Shaping a Minibinder for a YciI Family Protein

The target is a YciI family protein from Stutzerimonas urumqiensis, or possibly one domain of it. The site is a largely helical surface where a hydrophobic patch lies beside several arginines and acidic residues.

Target sequence: MNYLCLIYLAREAFDHPVVAEALDEQTDACLDTWRQRAVLLAGGPLQPSETATTLRLRHGQLLLDDDPVAPADELVRFCLIEARDLNDAIRLAASLPCGRLGGIRIHPVAPSRTRDTLTTHPANPNERFTS

The starting binder has 76 residues and meets the site with two helices: SREARVRYLENVLDELQEFLEEIEEEIEELKREGEGSKERLEEDEEARKQLIKFMAKIEKALEEERRKLEEERRQQ

Backbone model:
Amino acid sequence: MNYLCLIYLAREAFDHPVVAEALDEQTDACLDTWRQRAVLLAGGPLQPSETATTLRLRHGQLLLDDDPVAPADELVRFCLIEARDLNDAIRLAASLPCGRLGGIRIHPVAPSRTRDTLTTHPANPNERFTS
Amino acid sequence: SREARVRYLENVLDELQEFLEEIEEEIEELKREGEGSKERLEEDEEARKQLIKFMAKIEKALEEERRKLEEERRQQ
Repeated sequence: MNYLCLIYLAREAFDHPVVAEALDEQTDACLDTWRQRAVLLAGGPLQPSETATTLRLRHGQLLLDDDPVAPADELVRFCLIEARDLNDAIRLAASLPCGRLGGIRIHPVAPSRTRDTLTTHPANPNERFTS
Repeated sequence: SREARVRYLENVLDELQEFLEEIEEEIEELKREGEGSKERLEEDEEARKQLIKFMAKIEKALEEERRKLEEERRQQ
């Protein structure tokens, strides 16, 4: 099953360059081993939250929020992982030090129930309906 | 302040030391199981290895900050 992990860093750690850089390096090293073992399907660091944009469409109007207030914890990375179950996903995420210096939010990814062309394998004709 | 940076780095190392102890306890539990836990054990050993490297970087940074703090105090 697939799990989306959102990795947050506490404001104090994010604003401390030595800690943030060392943590980023060690997280990359861990994720490289997950990638080699096909546990990591996708992932990467995110630019600061100040660069984020929220799009809303209301009554045919485009609404953009281009100056959000930064939260106490900073979302710094995402990763999509393959794990046997939620307990396995938690174990993998808990091996990263960022859980101690922030937090990791784990979302089980819902299986596709329709013909969904947004899969990671667009050349696969056996979409969710046939498997 | 440098004193605050030193205290923060000390707190980070305390957190990482507790984390290391938890990983090491889990590794010992997996070794006692001895059956189909071999893959999980290898993952935890790698996580331990990466944590030790991270702690070493923070320890080096802390040593540098303490040295600079001592130097600043002698100039006052």

All structures and outcomes here are computed predictions, and none has been measured. Each round changes binder residues in the current lead, the best design so far, which at first is the starting design.

Round 1. In binder helix 2, Arg40 lies against the like-charged target Arg91, and Lys53 grazes target Gln26. What does R40W/K53S do?

Result: The variant ranks worse. The tryptophan rests on target Asp88 and Arg91, and the serine still grazes Gln26. Binder Glu43 loses its salt bridge to target Arg91, which may outweigh any relief from repulsion.

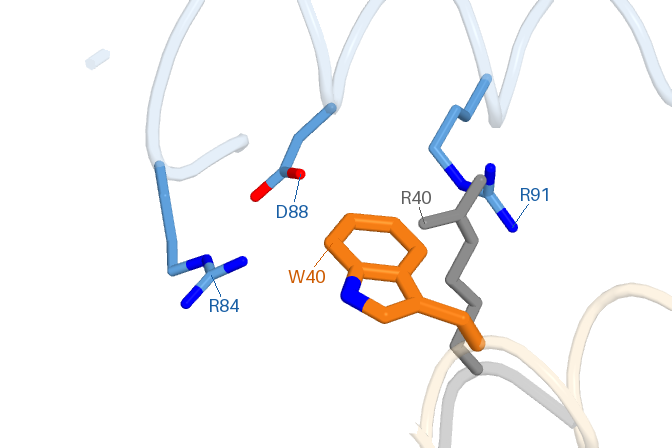
R40W near target Arg84, Asp88 and Arg91, with the old side chain gray, the new one orange and target residues blue. Here and below, any dashes link polar atoms that lie close in one sampled model; the text goes by what most predictions agree on, which may be fewer bonds.

Round 2. In binder helix 1, Leu9 contacts target His16 and Glu22 pairs with target Arg100, while binder Lys53 grazes target Gln26. How does L9M/E22F/K53Q fare?

Result: The ranking hardly moves. The methionine meets target Val19, the glutamine hydrogen-bonds to target Gln26, and the phenylalanine finds no steady partner. The salt bridges to target Arg100 disappear, a cost the new contacts may offset.

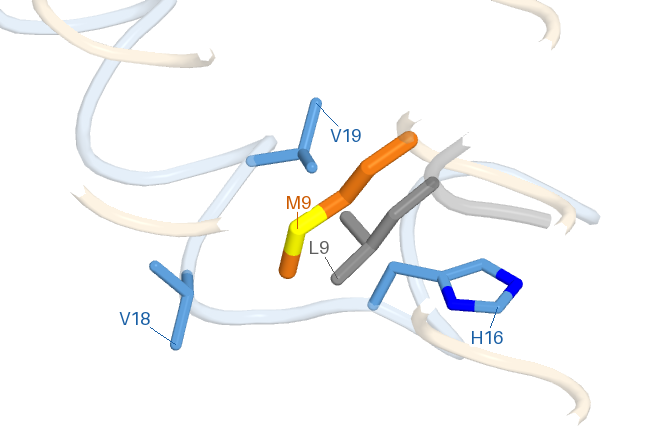
L9M beside target His16, Val18 and Val19.

Round 3. Binder Asn11, in helix 1, has no lasting target contact, and Asp44, in helix 2, only brushes target Arg91. Does N11L/D44A matter?

Result: Predicted binding is about the same. Neither new side chain holds on to the target, so both positions probably contribute little.

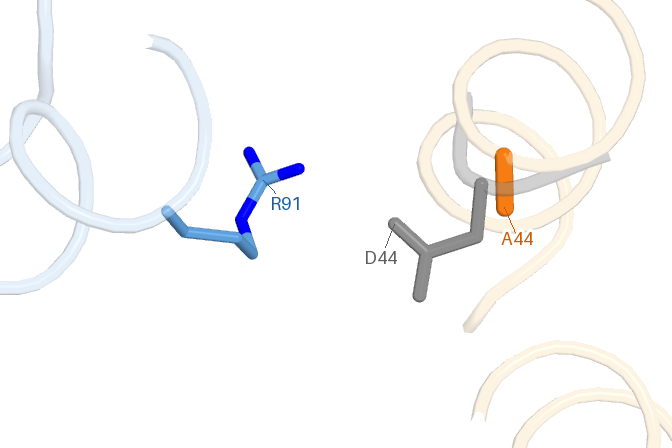
D44A near target Arg91.

Round 4. Binder Phe19, in helix 1, covers target Ala94, Ser95, Leu96, Pro97 and Arg100, whereas binder Leu51, in helix 2, has no steady target partner. What follows from F19L/L51T?

Result: This is a large predicted gain, and both changes enter the current lead. The leucine sits on target Ser95 and Pro97, and the threonine just reaches target Gln26. Elsewhere, binder Glu26 replaces Glu43 in pairing with target Arg91, binder Arg5 meets target His16, and binder Glu39 gains a backbone hydrogen bond with target Arg37. Smaller side chains may let the helices settle differently, though neither change can be credited alone.

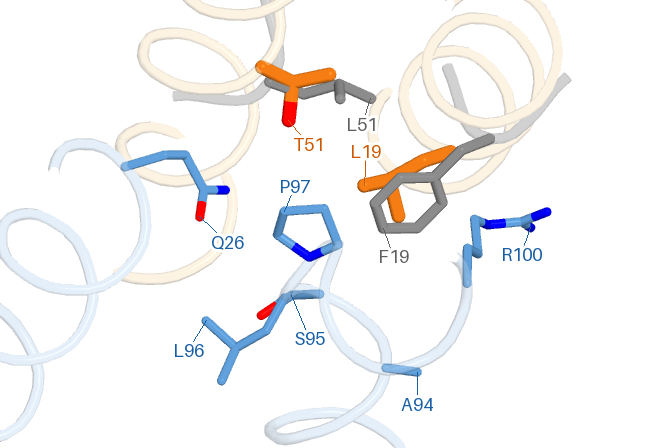
F19L/L51T with target Gln26, Ser95, Pro97 and Arg100.

Round 5. Binder Glu43, in helix 2, contacts target Trp34 and Leu92 and pairs with target Arg37, while binder Asn11 and Glu70 make no stable contact. Where does N11L/E43V/E70A rank?

Result: It comes out roughly level and is not kept. The valine retains only target Trp34, and the other new residues stay unengaged. The salt bridge from position 43 thus appears dispensable here.

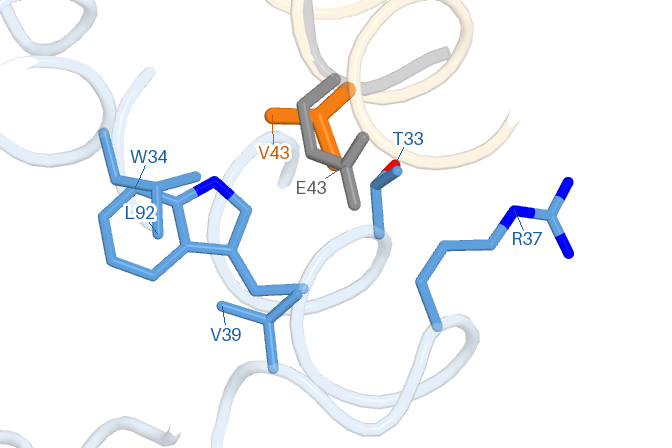
E43V among target Trp34, Arg37 and Leu92.

Round 6. Binder Glu15, in helix 1, pairs with target Arg100. In binder helix 2, Glu42 pairs with target Arg37 and Ala61 rests on target Val18. What comes of E15T/E42W/A61I?

Result: Predicted binding is weaker. Each new residue touches the old partner, and the tryptophan adds target Thr33, but both salt bridges are gone. Packing seems a poor substitute for charge pairing in this combination.

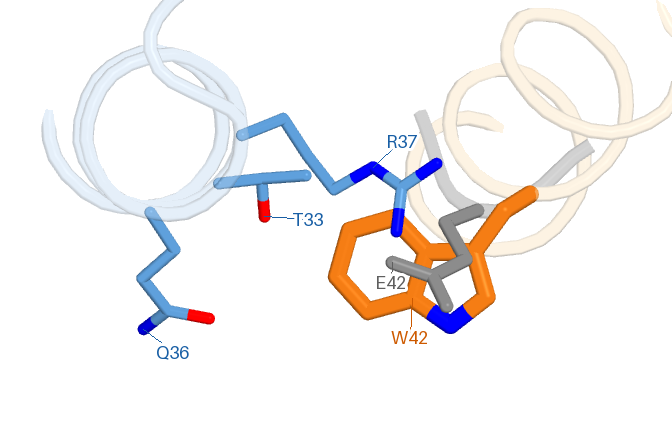
E42W beside target Thr33, Gln36 and Arg37.

Round 7. Binder Val12, in helix 1, leans on target Leu101, and binder Arg40 now pairs with target Asp88, close to target Arg84. How does V12A/R40L compare?

Result: It falls far behind in the prediction. The alanine scarcely reaches target Leu101, and the leucine only brushes target Arg37. Weakening a hydrophobic contact while removing a salt bridge is the likely cost.

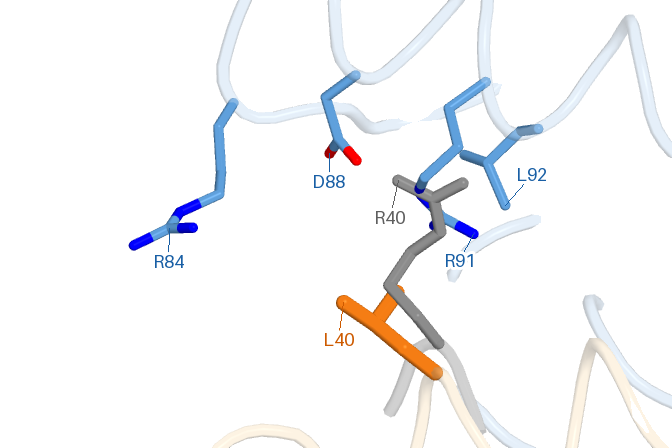
R40L with target Arg84, Asp88, Arg91 and Leu92.

Round 8. Binder Phe54, in helix 2, nestles among target Ala22, Leu23, Gln26, Pro97 and Leu101, and binder Glu15 pairs with target Arg100. What does E15V/F54D bring?

Result: The predicted loss is large. The binder cannot be placed reliably, so its new contacts are unknown. Putting a small charged group on a mostly hydrophobic patch is a plausible cause, and losing the glutamate may add to it.

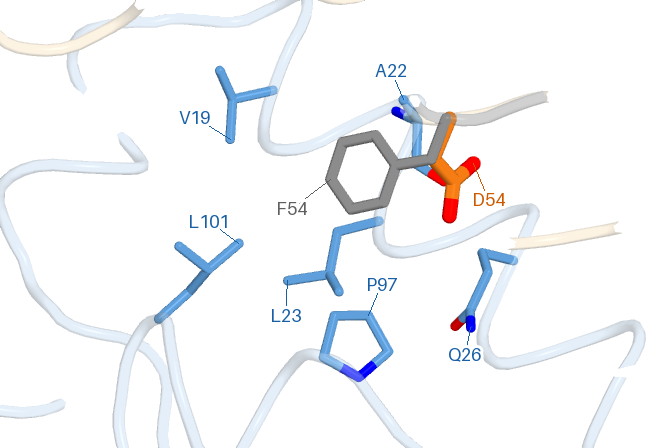
F54D, overlaid on the earlier design's pose, with target Ala22, Leu23, Gln26, Pro97 and Leu101.

Round 9. In binder helix 1, Leu16 grazes target Pro97 and Glu22 pairs with target Arg100. In the binder's loop, Glu39 shares a backbone hydrogen bond with target Arg37. How does L16F/E22Y/E39D fare?

Result: It comes out ahead in the prediction and becomes the current lead, with all three changes. The phenylalanine spreads across target Leu23, Pro97, Arg100 and Leu101, and the tyrosine rests on target Ala94. The aspartate keeps the backbone bond and adds a salt bridge to target Arg84. Fuller hydrophobic coverage and the new charge pair may both help.

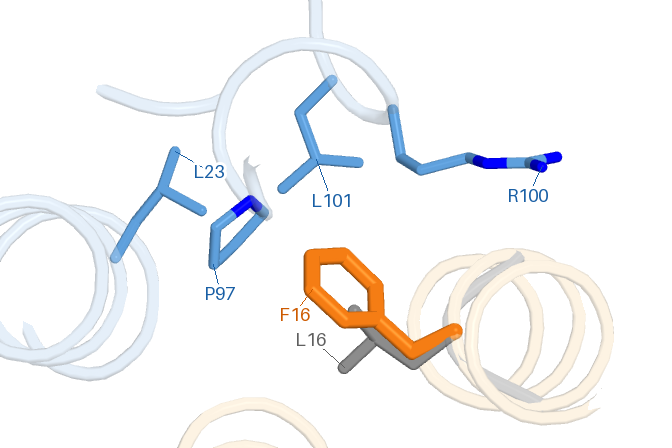
L16F among target Leu23, Pro97, Arg100 and Leu101.

Round 10. Binder Glu15 pairs with target Arg100, and binder Gln50, in helix 2, lies along target Gln26, Ala29 and Cys30. What is the effect of E15V/Q50T?

Result: The pair is predicted to diminish binding. The valine touches target Arg100 but cannot match its charge, and binder Glu18 loses its bridge there too. The shorter threonine misses target Ala29, so either change could be responsible.

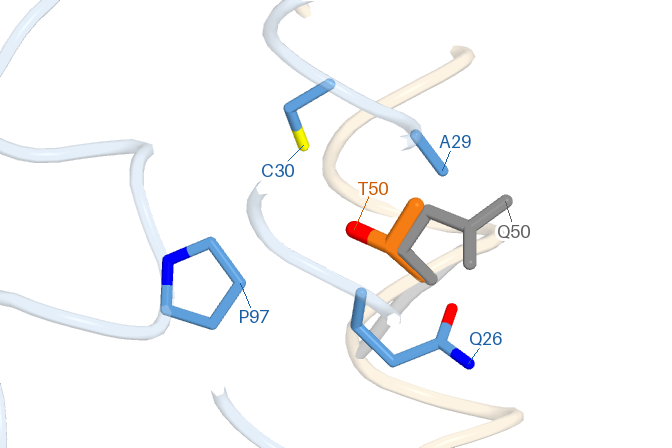
Q50T beside target Gln26, Ala29 and Cys30.

Round 11. Binder Arg40 pairs with target Asp88 and touches target Leu92, while binder Glu43 contacts target Trp34, Arg37 and Leu92. Where does R40E/E43V land?

Result: It ranks worse. The new glutamate bridges to target Arg84 and Arg91 but sits near the like-charged Asp88, and the valine keeps only target Trp34. Since E43V is tolerated in round 5, suspicion falls on the charge reversal, although the lead has changed since then.

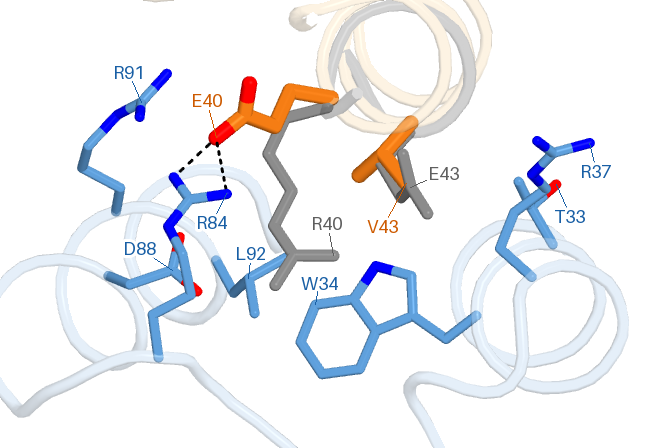
R40E/E43V with target Trp34, Arg37, Arg84, Asp88 and Arg91.

Round 12. Binder Glu26, in helix 1, pairs with target Arg91, binder Asp39 pairs with target Arg84, and binder Gln50 contacts target Gln26, Ala29 and Cys30. What happens with E26R/D39R/Q50F?

Result: The changes bring a predicted loss. Both salt bridges vanish, and binder Arg26 presses against target Arg91. The phenylalanine trades target Gln26 for Thr33. Extra positive charge probably suits this arginine-rich region poorly.

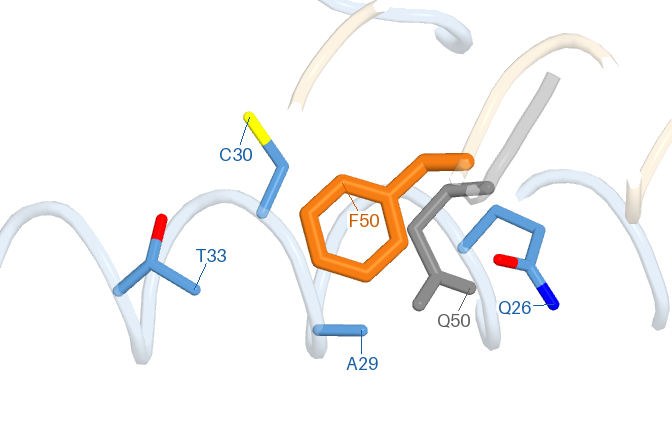
Q50F near target Gln26, Ala29, Cys30 and Thr33.

Round 13. Binder Leu19 now touches target Arg100, while binder Glu46 and Ala61, in helix 2, meet target Thr33 and Val18 respectively. How does L19M/E46M/A61Y compare?

Result: It comes out behind in the prediction. Binder Met19 adds target Ser95, Leu96 and Pro97, binder Met46 adds target Cys30, and the tyrosine stays on target Val18. These broader contacts do not explain the loss.

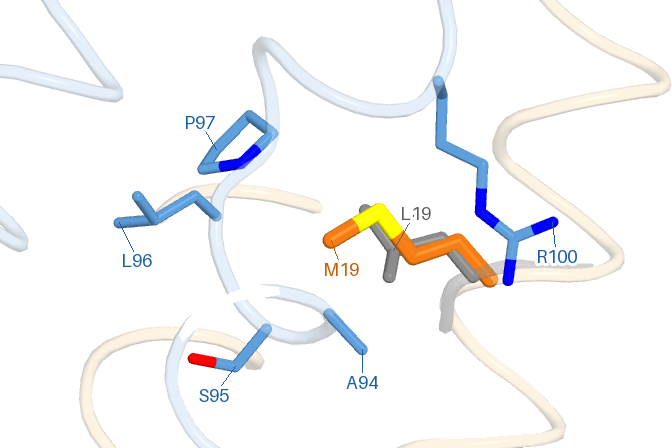
L19M beside target Ser95, Leu96, Pro97 and Arg100.

Round 14. Binder Glu15 and Arg40 form salt bridges with target Arg100 and Asp88 respectively. What does E15V/R40E do?

Result: Predicted binding weakens. The valine lies on target Arg100 and Leu101, and binder Glu18 again loses its bridge. The new glutamate pairs with target Arg84 but sits close to target Asp88. Lost charge pairs and that repulsion probably outweigh the added contacts.

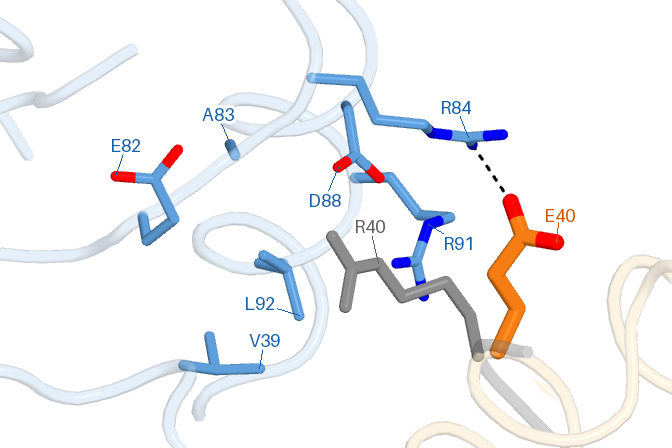
R40E among target Arg84, Asp88, Arg91 and Leu92.

Round 15. Binder Phe16 covers target Leu23, Pro97, Arg100 and Leu101, binder Arg40 pairs with target Asp88, and binder Gln50 meets target Gln26, Ala29 and Cys30. What comes of F16A/R40K/Q50F?

Result: The design ranks worse. The alanine loses hold of the target, and the lysine, though still positive, rests on target Arg84 and Arg91 without bridging to Asp88. Binder Phe50 keeps the glutamine's partners, which makes the first two changes the likelier causes.

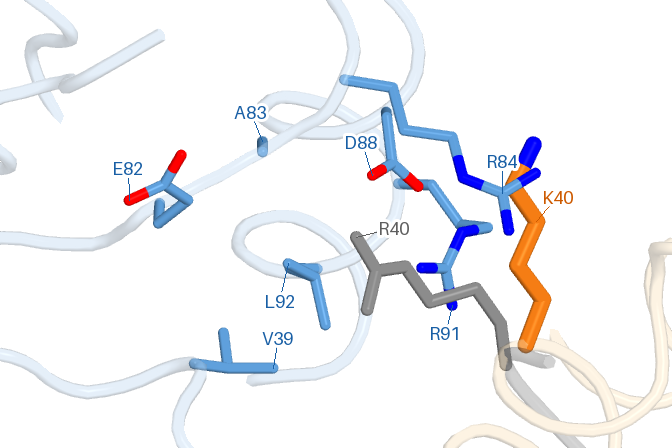
R40K with target Arg84, Asp88, Arg91 and Leu92.

Round 16. Binder Glu43 contacts target Trp34, Arg37 and Leu92, binder Lys53 grazes target Gln26, and binder Ala61 sits on target Val18. How does E43D/K53S/A61G fare?

Result: Predicted binding is far weaker. The aspartate keeps the bridge to target Arg37 but loses Trp34 and Leu92, while the serine and glycine only skim the old partners. Thinner packing may be to blame, together with glycine's tendency to destabilize helices.

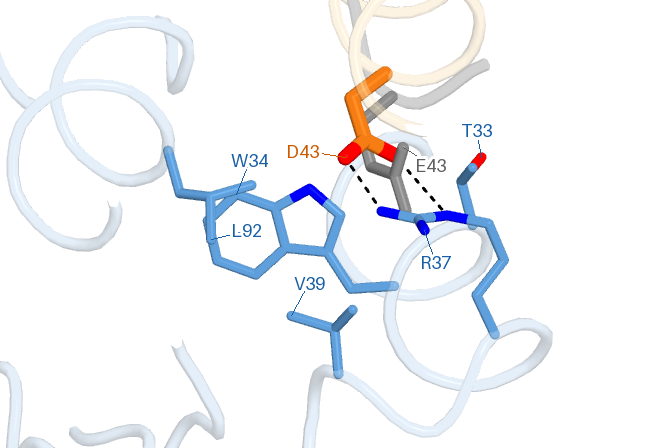
E43D near target Trp34, Arg37 and Leu92.

Round 17. In binder helix 1, Glu18 pairs with target Arg100 and Tyr22 rests on target Ala94, while binder Asp39 links to target Arg37 and Arg84. What follows from E18Q/Y22S/D39W?

Result: It ranks far worse. The glutamine hardly reaches target Arg100, the serine has no stable contact, and the tryptophan simply lies against target Arg37. The combined loss of salt bridges and tyrosine packing is the probable reason.

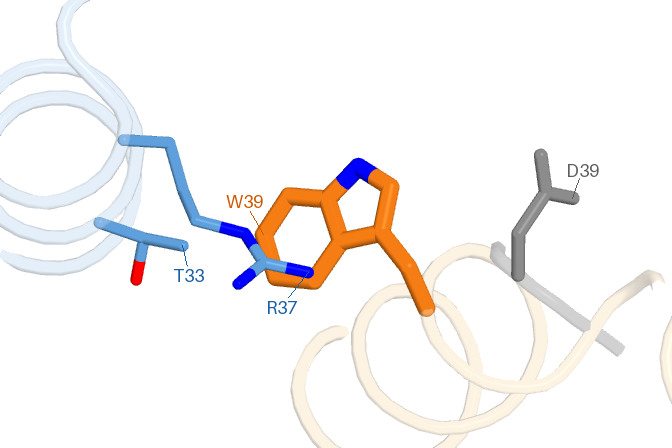
D39W, with the old binder overlaid on the new pose, beside target Thr33 and Arg37.

Round 18. Binder Glu15 pairs with target Arg100, and binder Glu43 pairs with target Arg37 while touching Trp34 and Leu92. Where does E15R/E43Y rank?

Result: It trails the current lead in the prediction. The arginine hydrogen-bonds to the backbone of target Arg100, and the tyrosine covers target Thr33, Trp34, Arg37, Val39 and Leu92. That coverage apparently cannot repay the bridges lost from binder positions 15, 18 and 43.

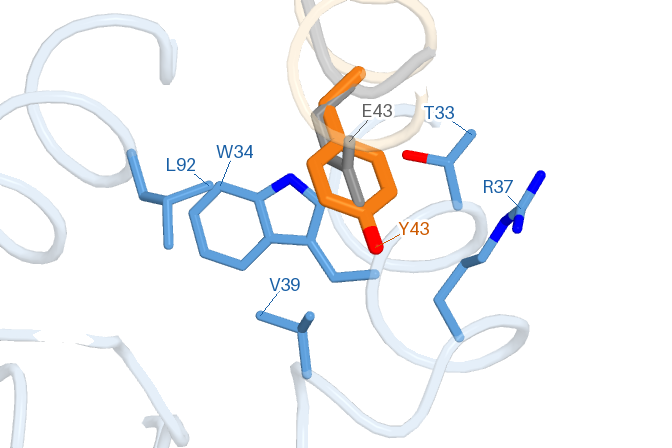
E43Y among target Thr33, Trp34, Arg37, Val39 and Leu92.

Round 19. Binder Glu26 pairs with target Arg91, and binder Phe54 sits on target Ala22, Leu23 and Gln26. What is the effect of E26D/F54W?

Result: This is a predicted loss. The aspartate preserves the salt bridge, while the tryptophan leaves target Leu23 and meets target Glu21 and Glu25. Binder Phe16, Ala47 and Gln50 also shed contacts, suggesting that the larger ring disturbs the fit.

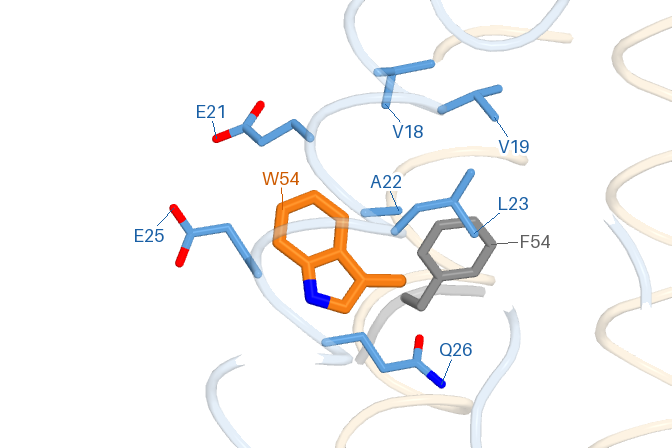
F54W with target Glu21, Ala22, Leu23, Glu25 and Gln26.

The best design overall comes from round 9. It carries L16F/F19L/E22Y/E39D/L51T, ranks far better than the start, and has a confidently predicted interface.

Final sequence: SREARVRYLENVLDEFQELLEYIEEEIEELKREGEGSKDRLEEDEEARKQTIKFMAKIEKALEEERRKLEEERRQQ

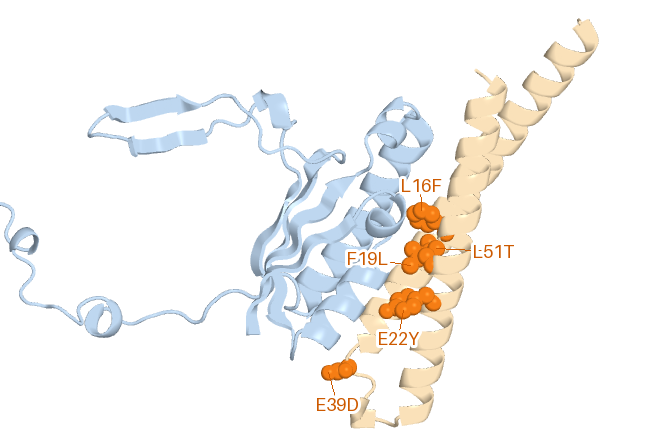
The final complex, with the target pale blue, the binder pale orange and side chains that differ from the start as orange spheres.

What does this target want from a binder? Every round combines changes, so preferences at single positions are inferences. The predictions favor well-fitted hydrophobic side chains over target Ala22, Leu23, Pro97 and Leu101, supplied by binder Val12, Phe16 and Phe54. Binder Leu19 and Tyr22 extend the contact to target Arg100 and Ala94, binder Tyr8, Ile58 and Ala61 cover the area around target Val18 and Val19, and binder Gln50 spans target Gln26 to Cys30. Fit seems to matter more than bulk, since designs with leucine at binder position 19 outrank their counterparts with phenylalanine or methionine.

Around this core, the predictions favor acidic residues facing the target's arginines: binder Glu15 and Glu18 at target Arg100, binder Glu26 at target Arg91, binder Asp39 at target Arg84, and binder Glu42 and Glu43 at target Arg37. Some of these bridges can be lost without penalty, as rounds 2 and 5 show. Binder position 40 appears to prefer arginine, which pairs with target Asp88, as every variant replacing it ranks worse. The predictions argue against shrinking the hydrophobic residues at binder positions 12 and 16, putting a charge or a larger ring at 54, placing glycine at 61, and turning the acidic residues that face target arginines positive.